# A nanobody meets an intein splicing region

The starting design was a nanobody (VHH) of 119 residues, modelled against the strands and loops of an intein N-terminal splicing region from Chryseobacterium. The target sequence may represent just one domain of that protein.

Target: MRRTLPLLALLFFISLSTQVFGQSLVIETLDSYNKMGMTEFQNEVKKMNFKLSDKTQSADFVLNEYEHPTYKFKLSKFEYIKDKSQNRIEFEFNNLHDYKKYMEALQRGGYKETEKGKTITKEPYVDYYKGKQHIRMVLPKENQSAPYSILVFK

Starting design: QVQLVESGGGLVQAGGSLRLSCTASGRIFGIRTMAWFRQAPGKEREFLATVYWRSGSTYYMDSVKGRFTISRDKGKNTVYLQMDSLKPEDTAVYYCTALRSAEPDNAYWGQGTQVTVSS

Predicted starting complex, target first:
Amino acid sequence: MRRTLPLLALLFFISLSTQVFGQSLVIETLDSYNKMGMTEFQNEVKKMNFKLSDKTQSADFVLNEYEHPTYKFKLSKFEYIKDKSQNRIEFEFNNLHDYKKYMEALQRGGYKETEKGKTITKEPYVDYYKGKQHIRMVLPKENQSAPYSILVFK
Amino acid sequence: QVQLVESGGGLVQAGGSLRLSCTASGRIFGIRTMAWFRQAPGKEREFLATVYWRSGSTYYMDSVKGRFTISRDKGKNTVYLQMDSLKPEDTAVYYCTALRSAEPDNAYWGQGTQVTVSS
């Protein structure tokens, strides 16, 4: 006998997926993560079901990386010991819809494009500035549909 | 600190094969991608192939696509480059790198291994 639970579970997954990503990680939220310590950052991302996936502490920097177990999105906080200008939040995601939402937010937020280029592994990127606030959008390589990354510098 | 060590280079006849290995000599956290580059005498360093560490998804430059295969073994902290149908123009020092970010400011680089393909 089949149960009706599968249909309700499907609807629940769709709703949860939309809420977790589309509302929670806007640019202002990512920027706020730069301003908190690693413990507070952990507490905030655990509310969205991100799990600690990697941790590095060296003489030069601290890196805490979180991964969403369902969507495989990565959320990383870098803190450098000496050169604080390298401090940043990196969010790696996998869909065009969210990329377009970030692009609309950058335009509406008054960010100006300052540079285009490619990473050393040929990912296209575009830099945006608003005053001292620096954001880099990293796009998938040619003929790939993912991943995307947004780097929000402190 | 982490150190990357390449091995498997050497002299090979055109049409031959070599398998390069690159192993981290410590525990690496936060690897986003590992990649292979090469540099021939008098030329700039050339990107060849990369693997996204977690997913295993790969990407190849056209110059090596179909001839080279990148793979990784997360348990051994090792990335491989299988090089088939080697040509004299593949002669170079081959470097591996481990990237923890889309920014190269925290990349690790190996010292390189020589590959020489004789005609």

Residues are numbered sequentially along each chain, not by an antibody scheme, and belong to the binder unless identified as the target's.

CDR3 lay across the target's strands, meeting both hydrophobic residues (target F61, F78, V138 and L151) and charged ones (target R88, E90 and R136). In CDR1, R32 formed salt bridges with target E92 and E123, while CDR2 reached the loop around target K141. Framework residues F37, F47, M61 and W109 rested against target I120, T121 and K122.

Each trial changed the incumbent, the best design up to that point. Every structure here, and every gain, loss or tie, was computed rather than measured.

## CDR3 and the target's strands

Trial 1 made N106A in CDR3, where the asparagine had rested against target F61 and F78. The substitution was predicted to improve binding, and this design became the incumbent. Alanine kept only the contact with target F78, but R32 gained a hydrogen bond to target S149 and R100 a salt bridge with target E65. Removing a polar amide from an aromatic patch may have let the loops settle more comfortably.

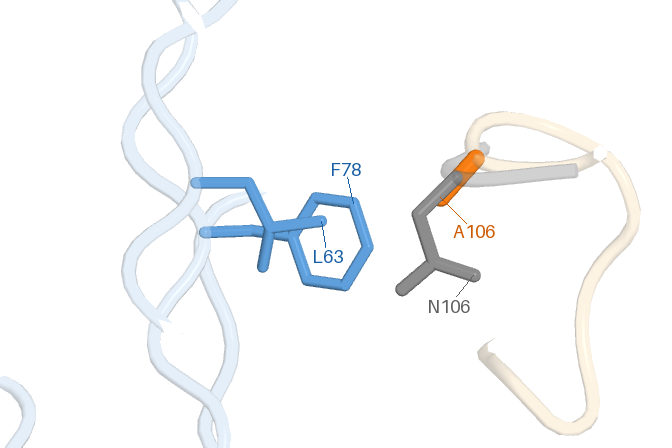
N106A beside target L63 and F78, with the earlier binder laid onto the new pose, the old side chain in gray, the new one in orange and target residues in blue. Only one of the repeated predictions is pictured each time, with dashes for its possible hydrogen bonds; the discussion ignores those that don't recur across predictions.

Trial 2 tried D105Q next door. The aspartate had formed a hydrogen bond with target Y80 and a salt bridge with target R88, while sitting near the like charge of target E90. Following D105Q, the modelled complex was far less stable. Glutamine gave up those interactions for a hydrogen bond to target Q86, suggesting that the carboxylate's bonds were worth much more than any repulsion it suffered.

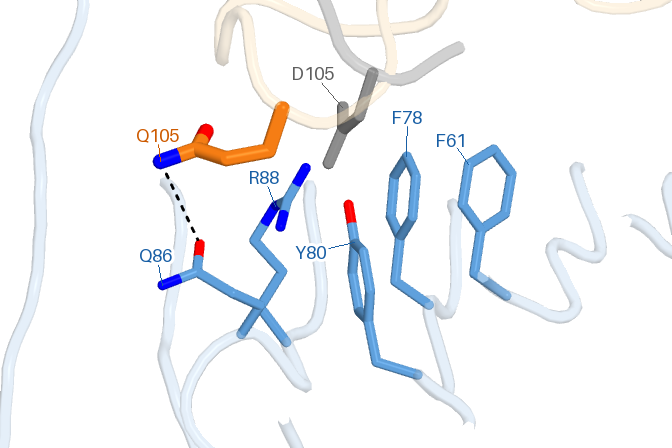
D105Q with target Y80, Q86 and R88.

Trial 3 combined Y52S/S101D/A102V. In CDR2, Y52 had hydrogen-bonded to target E123 and K141 and leaned on target Q144 and P147. In CDR3, S101 had hydrogen-bonded to target E90, and A102 had touched target V138. The computed outcome was a large loss of binding. The variant could not be placed reliably on the target, so there were no new contacts to interpret. Losing the tyrosine and putting an acid beside target E90 were both plausible causes.

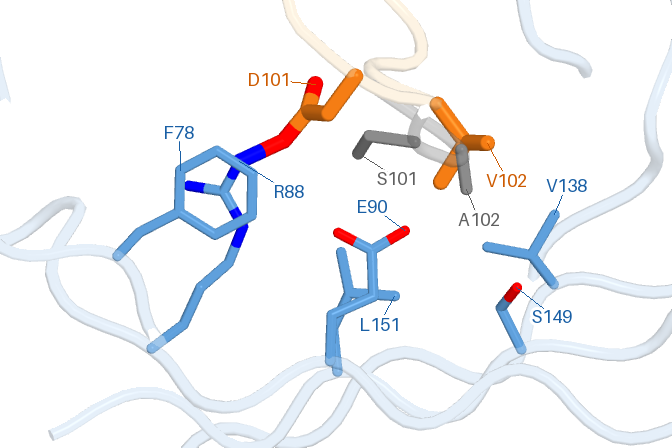
S101D and A102V among target R88, E90, V138 and L151.

## CDR2 and the loop around target K141

Trial 4 made Y59V, replacing a ring that lay against target K122 and K141. The substitution probably made no difference to predicted binding, and the incumbent stayed. Valine still touched target K141 and also met target Q144, although Y52 lost its hydrogen bond to that lysine. A smaller hydrophobic side chain apparently sufficed here.

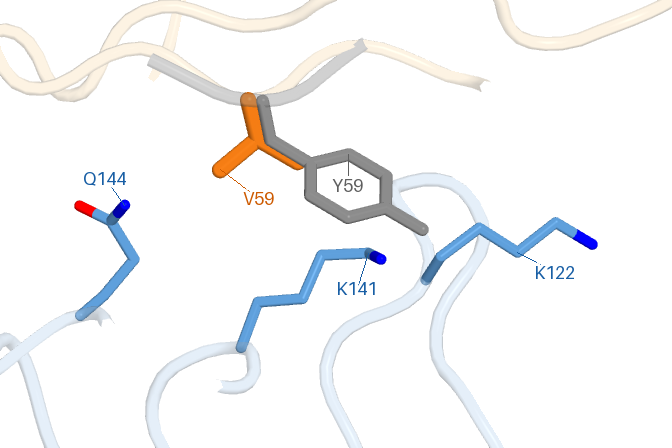
Y59V with target K122, K141 and Q144.

Trial 5, Y52N/Y59S, replaced both of these CDR2 tyrosines, which between them contacted target K122, E123, K141, Q144 and P147. Afterward the complex was predicted to be less stable, and the pair was dropped. S59 still lay against target K141, but N52 only grazed target P147, and R32 lost its salt bridge with target E123. Since position 59 had tolerated valine, Y52N seemed the likelier cause, though neither substitution was tested alone.

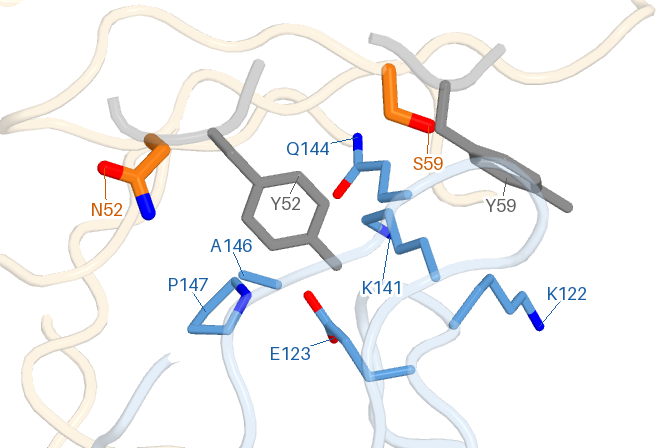
Y52N/Y59S with target K122, E123, K141 and P147.

## CDR1 and the middle of CDR3

Trial 6 paired G30T/A102P. The backbone of G30 in CDR1 had hydrogen-bonded to target K74, and A102 had sat against target V138. The result was a predicted gain in binding, and both substitutions joined the incumbent. T30 lightly brushed target S53, E65, E67 and K74, while P102 kept the contact with target V138. The contacts offered no clear explanation, though replacing glycine and adding proline may have stiffened the loops in a useful shape.

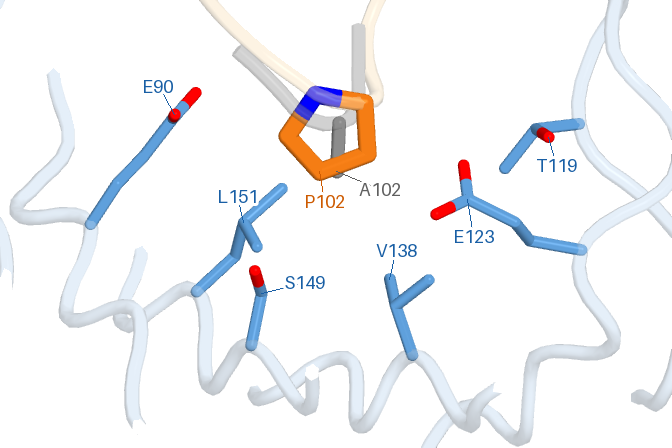
A102P with target V138, S149 and L151.

Trial 7 made S101H, replacing the serine that hydrogen-bonded to target E90. This was predicted to impair binding severely, so serine stayed. Histidine still bonded to that glutamate and pressed against target F78, but Y52 lost its hydrogen bond to target E123 and Y59 its contact with target K122. Accommodating a rigid ring may have shifted the binder at CDR2's expense.

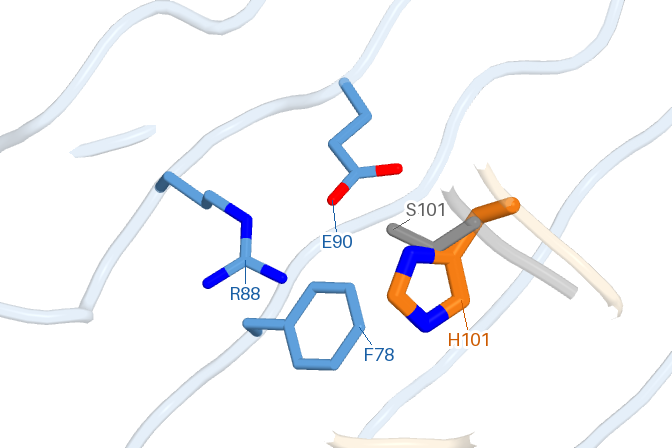
S101H with target F78, R88 and E90.

Trial 8 changed all three CDRs with T33E/S57I/E103L. T33 had made no lasting contact, and S57 had only skimmed target Q144. E103 had lain against target R88 and L151 and formed a salt bridge with target R136. Following these substitutions, the modelled complex was more stable, and all three were carried forward.

E33 gained a hydrogen bond to target T121 and a salt bridge with target K141, despite the like charge of target E123 nearby. I57 remained peripheral. L103 gave up the salt bridge but extended its packing to target F153. The new polar contacts, a better hydrophobic match at position 103, or both could have been responsible.

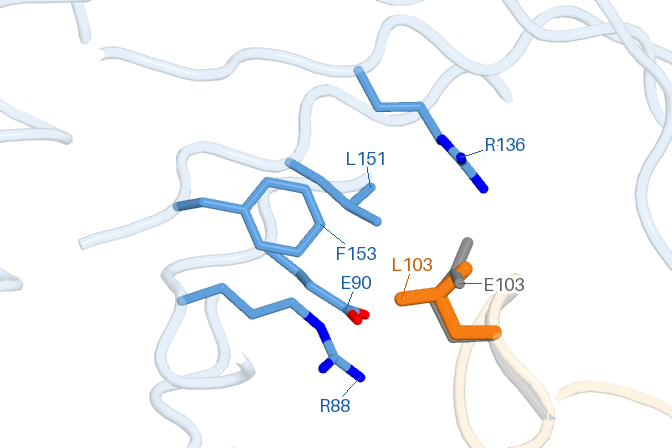
E103L with target R88, R136, L151 and F153.

## Around target E65 and E67

Trial 9 made R54Y in CDR2. The arginine had formed a salt bridge with target E67 while lying against the positively charged target K72. The computed outcome was no real change in binding, and arginine was retained. Tyrosine made only glancing contact with target K72. Perhaps the lost attraction and the relieved repulsion cancelled, or the position simply contributed little.

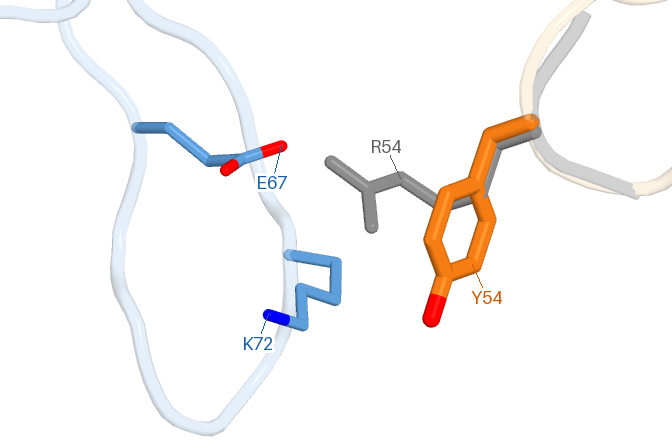
R54Y with target E67 and K72.

Trial 10 returned to the serine bonded to target E90, this time with S101Q. Predicted binding was about the same, so the incumbent stood. Glutamine hydrogen-bonded to target E65 and lay against target F78 and E90, while L103 lost some packing. Size alone therefore seemed unlikely to explain the histidine result: a flexible side chain may have fitted where a ring caused strain.

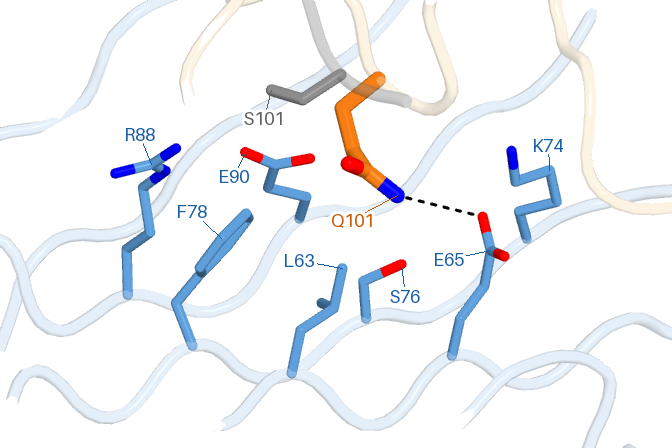
S101Q with target E65, F78 and E90.

Trial 11 tried R54K at the arginine beside target E67 and K72. The resulting complex was computed to be about equally stable, and the substitution was not kept. Lysine preserved the salt bridge with target E67 and no longer contacted target K72. Together with the tyrosine result, this suggested a permissive position.

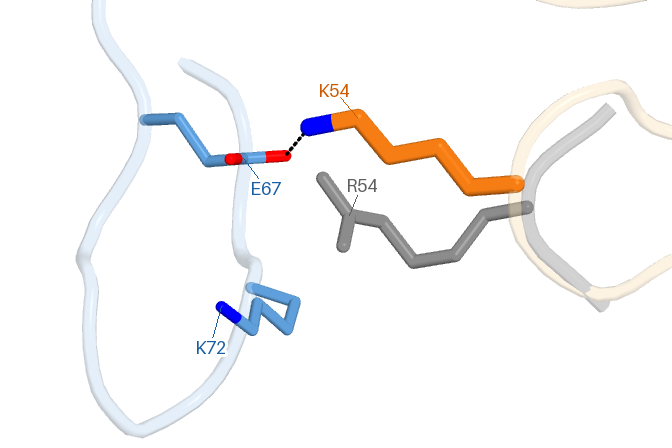
R54K with target E67 and K72.

## The surfaces around target V138 and P147

Trial 12 made P102L/D105Y/Y108F in CDR3. P102 had touched target V138, D105 had bonded to target Y80 and R88, and Y108 had just reached target T56. The outcome was a large predicted loss of binding. L102 still met target V138, F108 had no stable partner, and Y105 rested on target Y80 without the aspartate's polar bonds. The echo of D105Q pointed to position 105, although the other substitutions may have contributed.

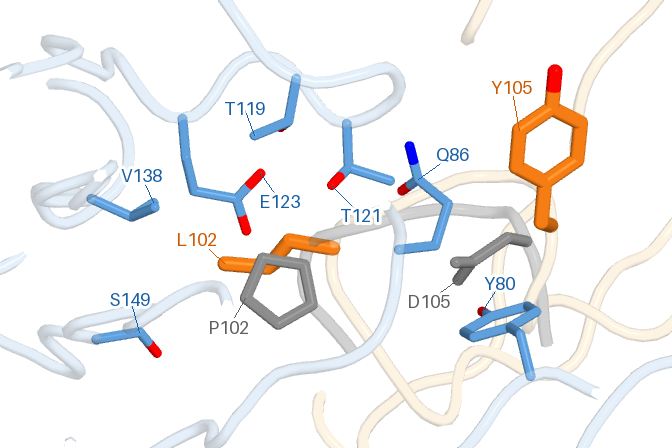
P102L and D105Y with target Y80, Q86 and V138.

Trial 13 combined I31D/Y52W/P102H. I31 in CDR1 had lacked a steady partner, Y52 had engaged target E123, K141 and P147, and P102 had rested on target V138. The set was predicted to impair binding and was discarded. The backbone of D31 bonded to target K74, and H102 spread across target T119, E123 and V138. However, W52 kept only the contact with target P147, and R32 exchanged its salt bridge with target E92 for others. The new contacts apparently did not make up for those disturbed.

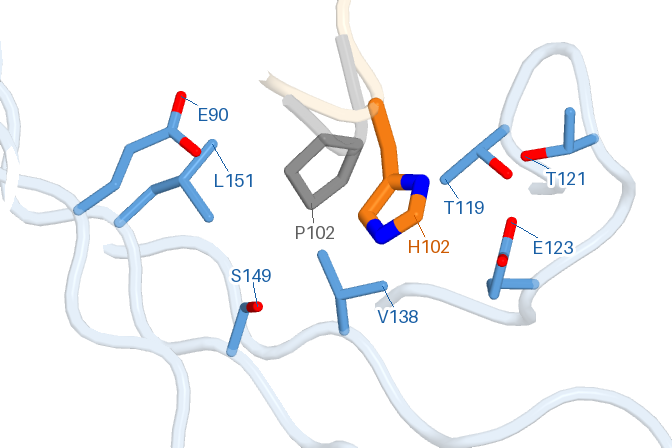
P102H with target T119, E123 and V138.

Trial 14, Y52R/L103F, changed the same tyrosine along with the leucine lying against target R88, L151 and F153. Following this pair, the modelled complex was far less stable. R52 hydrogen-bonded to target Q144 and the backbone of target A146 instead of target E123 and K141. F103 lay against target T119, Y125, R136, V138 and L151. Both found new partners, so the cost may have come from leaving the old ones.

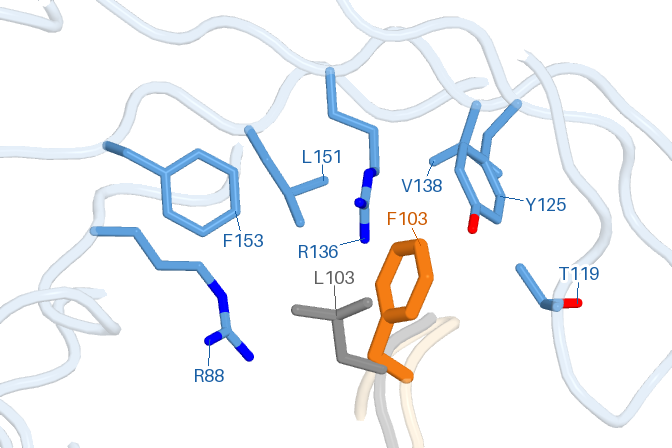
L103F with target Y125, R136, V138, L151 and F153.

Trial 15 made Y52L/P102E, replacing the tyrosine bonded to target E123 and K141 and the proline on target V138. The computed outcome was a large loss of binding. L52 scarcely reached target P147, E102 lay against target V138 and L151, and E33 and T50 lost hold of target T121. Missing hydrogen bonds and a charge placed on a hydrophobic surface were both plausible penalties.

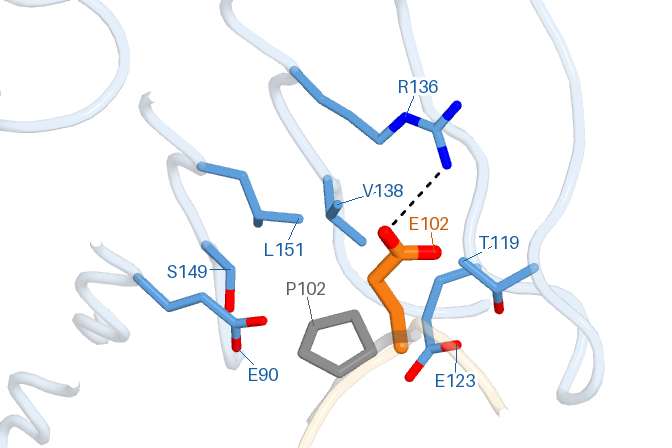
P102E with target E90, E123, V138 and L151.

## The whole interface

The best design overall came from trial 8 and carried G30T/T33E/S57I/A102P/E103L/N106A. It was predicted to bind far better than the starting design, with a confidently modelled interface.

Final design: QVQLVESGGGLVQAGGSLRLSCTASGRIFTIREMAWFRQAPGKEREFLATVYWRSGITYYMDSVKGRFTISRDKGKNTVYLQMDSLKPEDTAVYYCTALRSPLPDAAYWGQGTQVTVSS

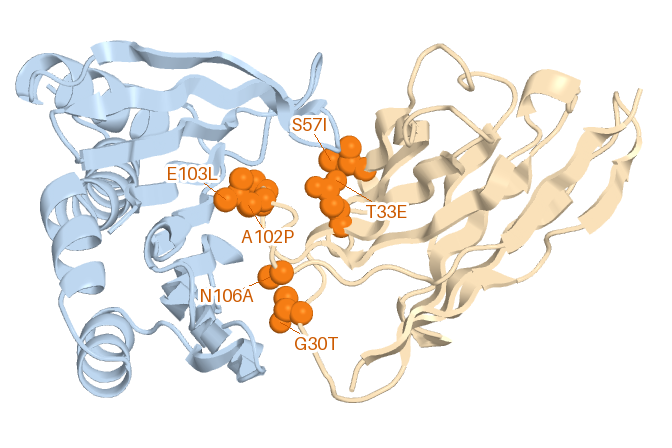
The final complex, with the target in pale blue, the binder in pale orange and side chains that differ from the start as orange spheres.

The predictions favored an interface carried by well-placed polar groups. The clearest case was aspartate at 105, paired with target Y80 and R88. Tyrosine at 52, bonding to target E123 and K141, also looked important: every design that replaced it fared worse, though always with other substitutions present. R32 and the framework contacts around target I120 persisted but were never varied.

Across the target's strands, the predictions favored alanine at 106 and serine or glutamine at 101. Proline at 102, leucine at 103, threonine at 30 and glutamate at 33, facing target K141, were supported only as parts of combinations. Position 54 accepted arginine, lysine or tyrosine, and position 59 tyrosine or valine. The predictions argued against removing the acid at 105 or putting histidine at 101 and, less directly, against replacing Y52 or placing a bulky or charged side chain at 102.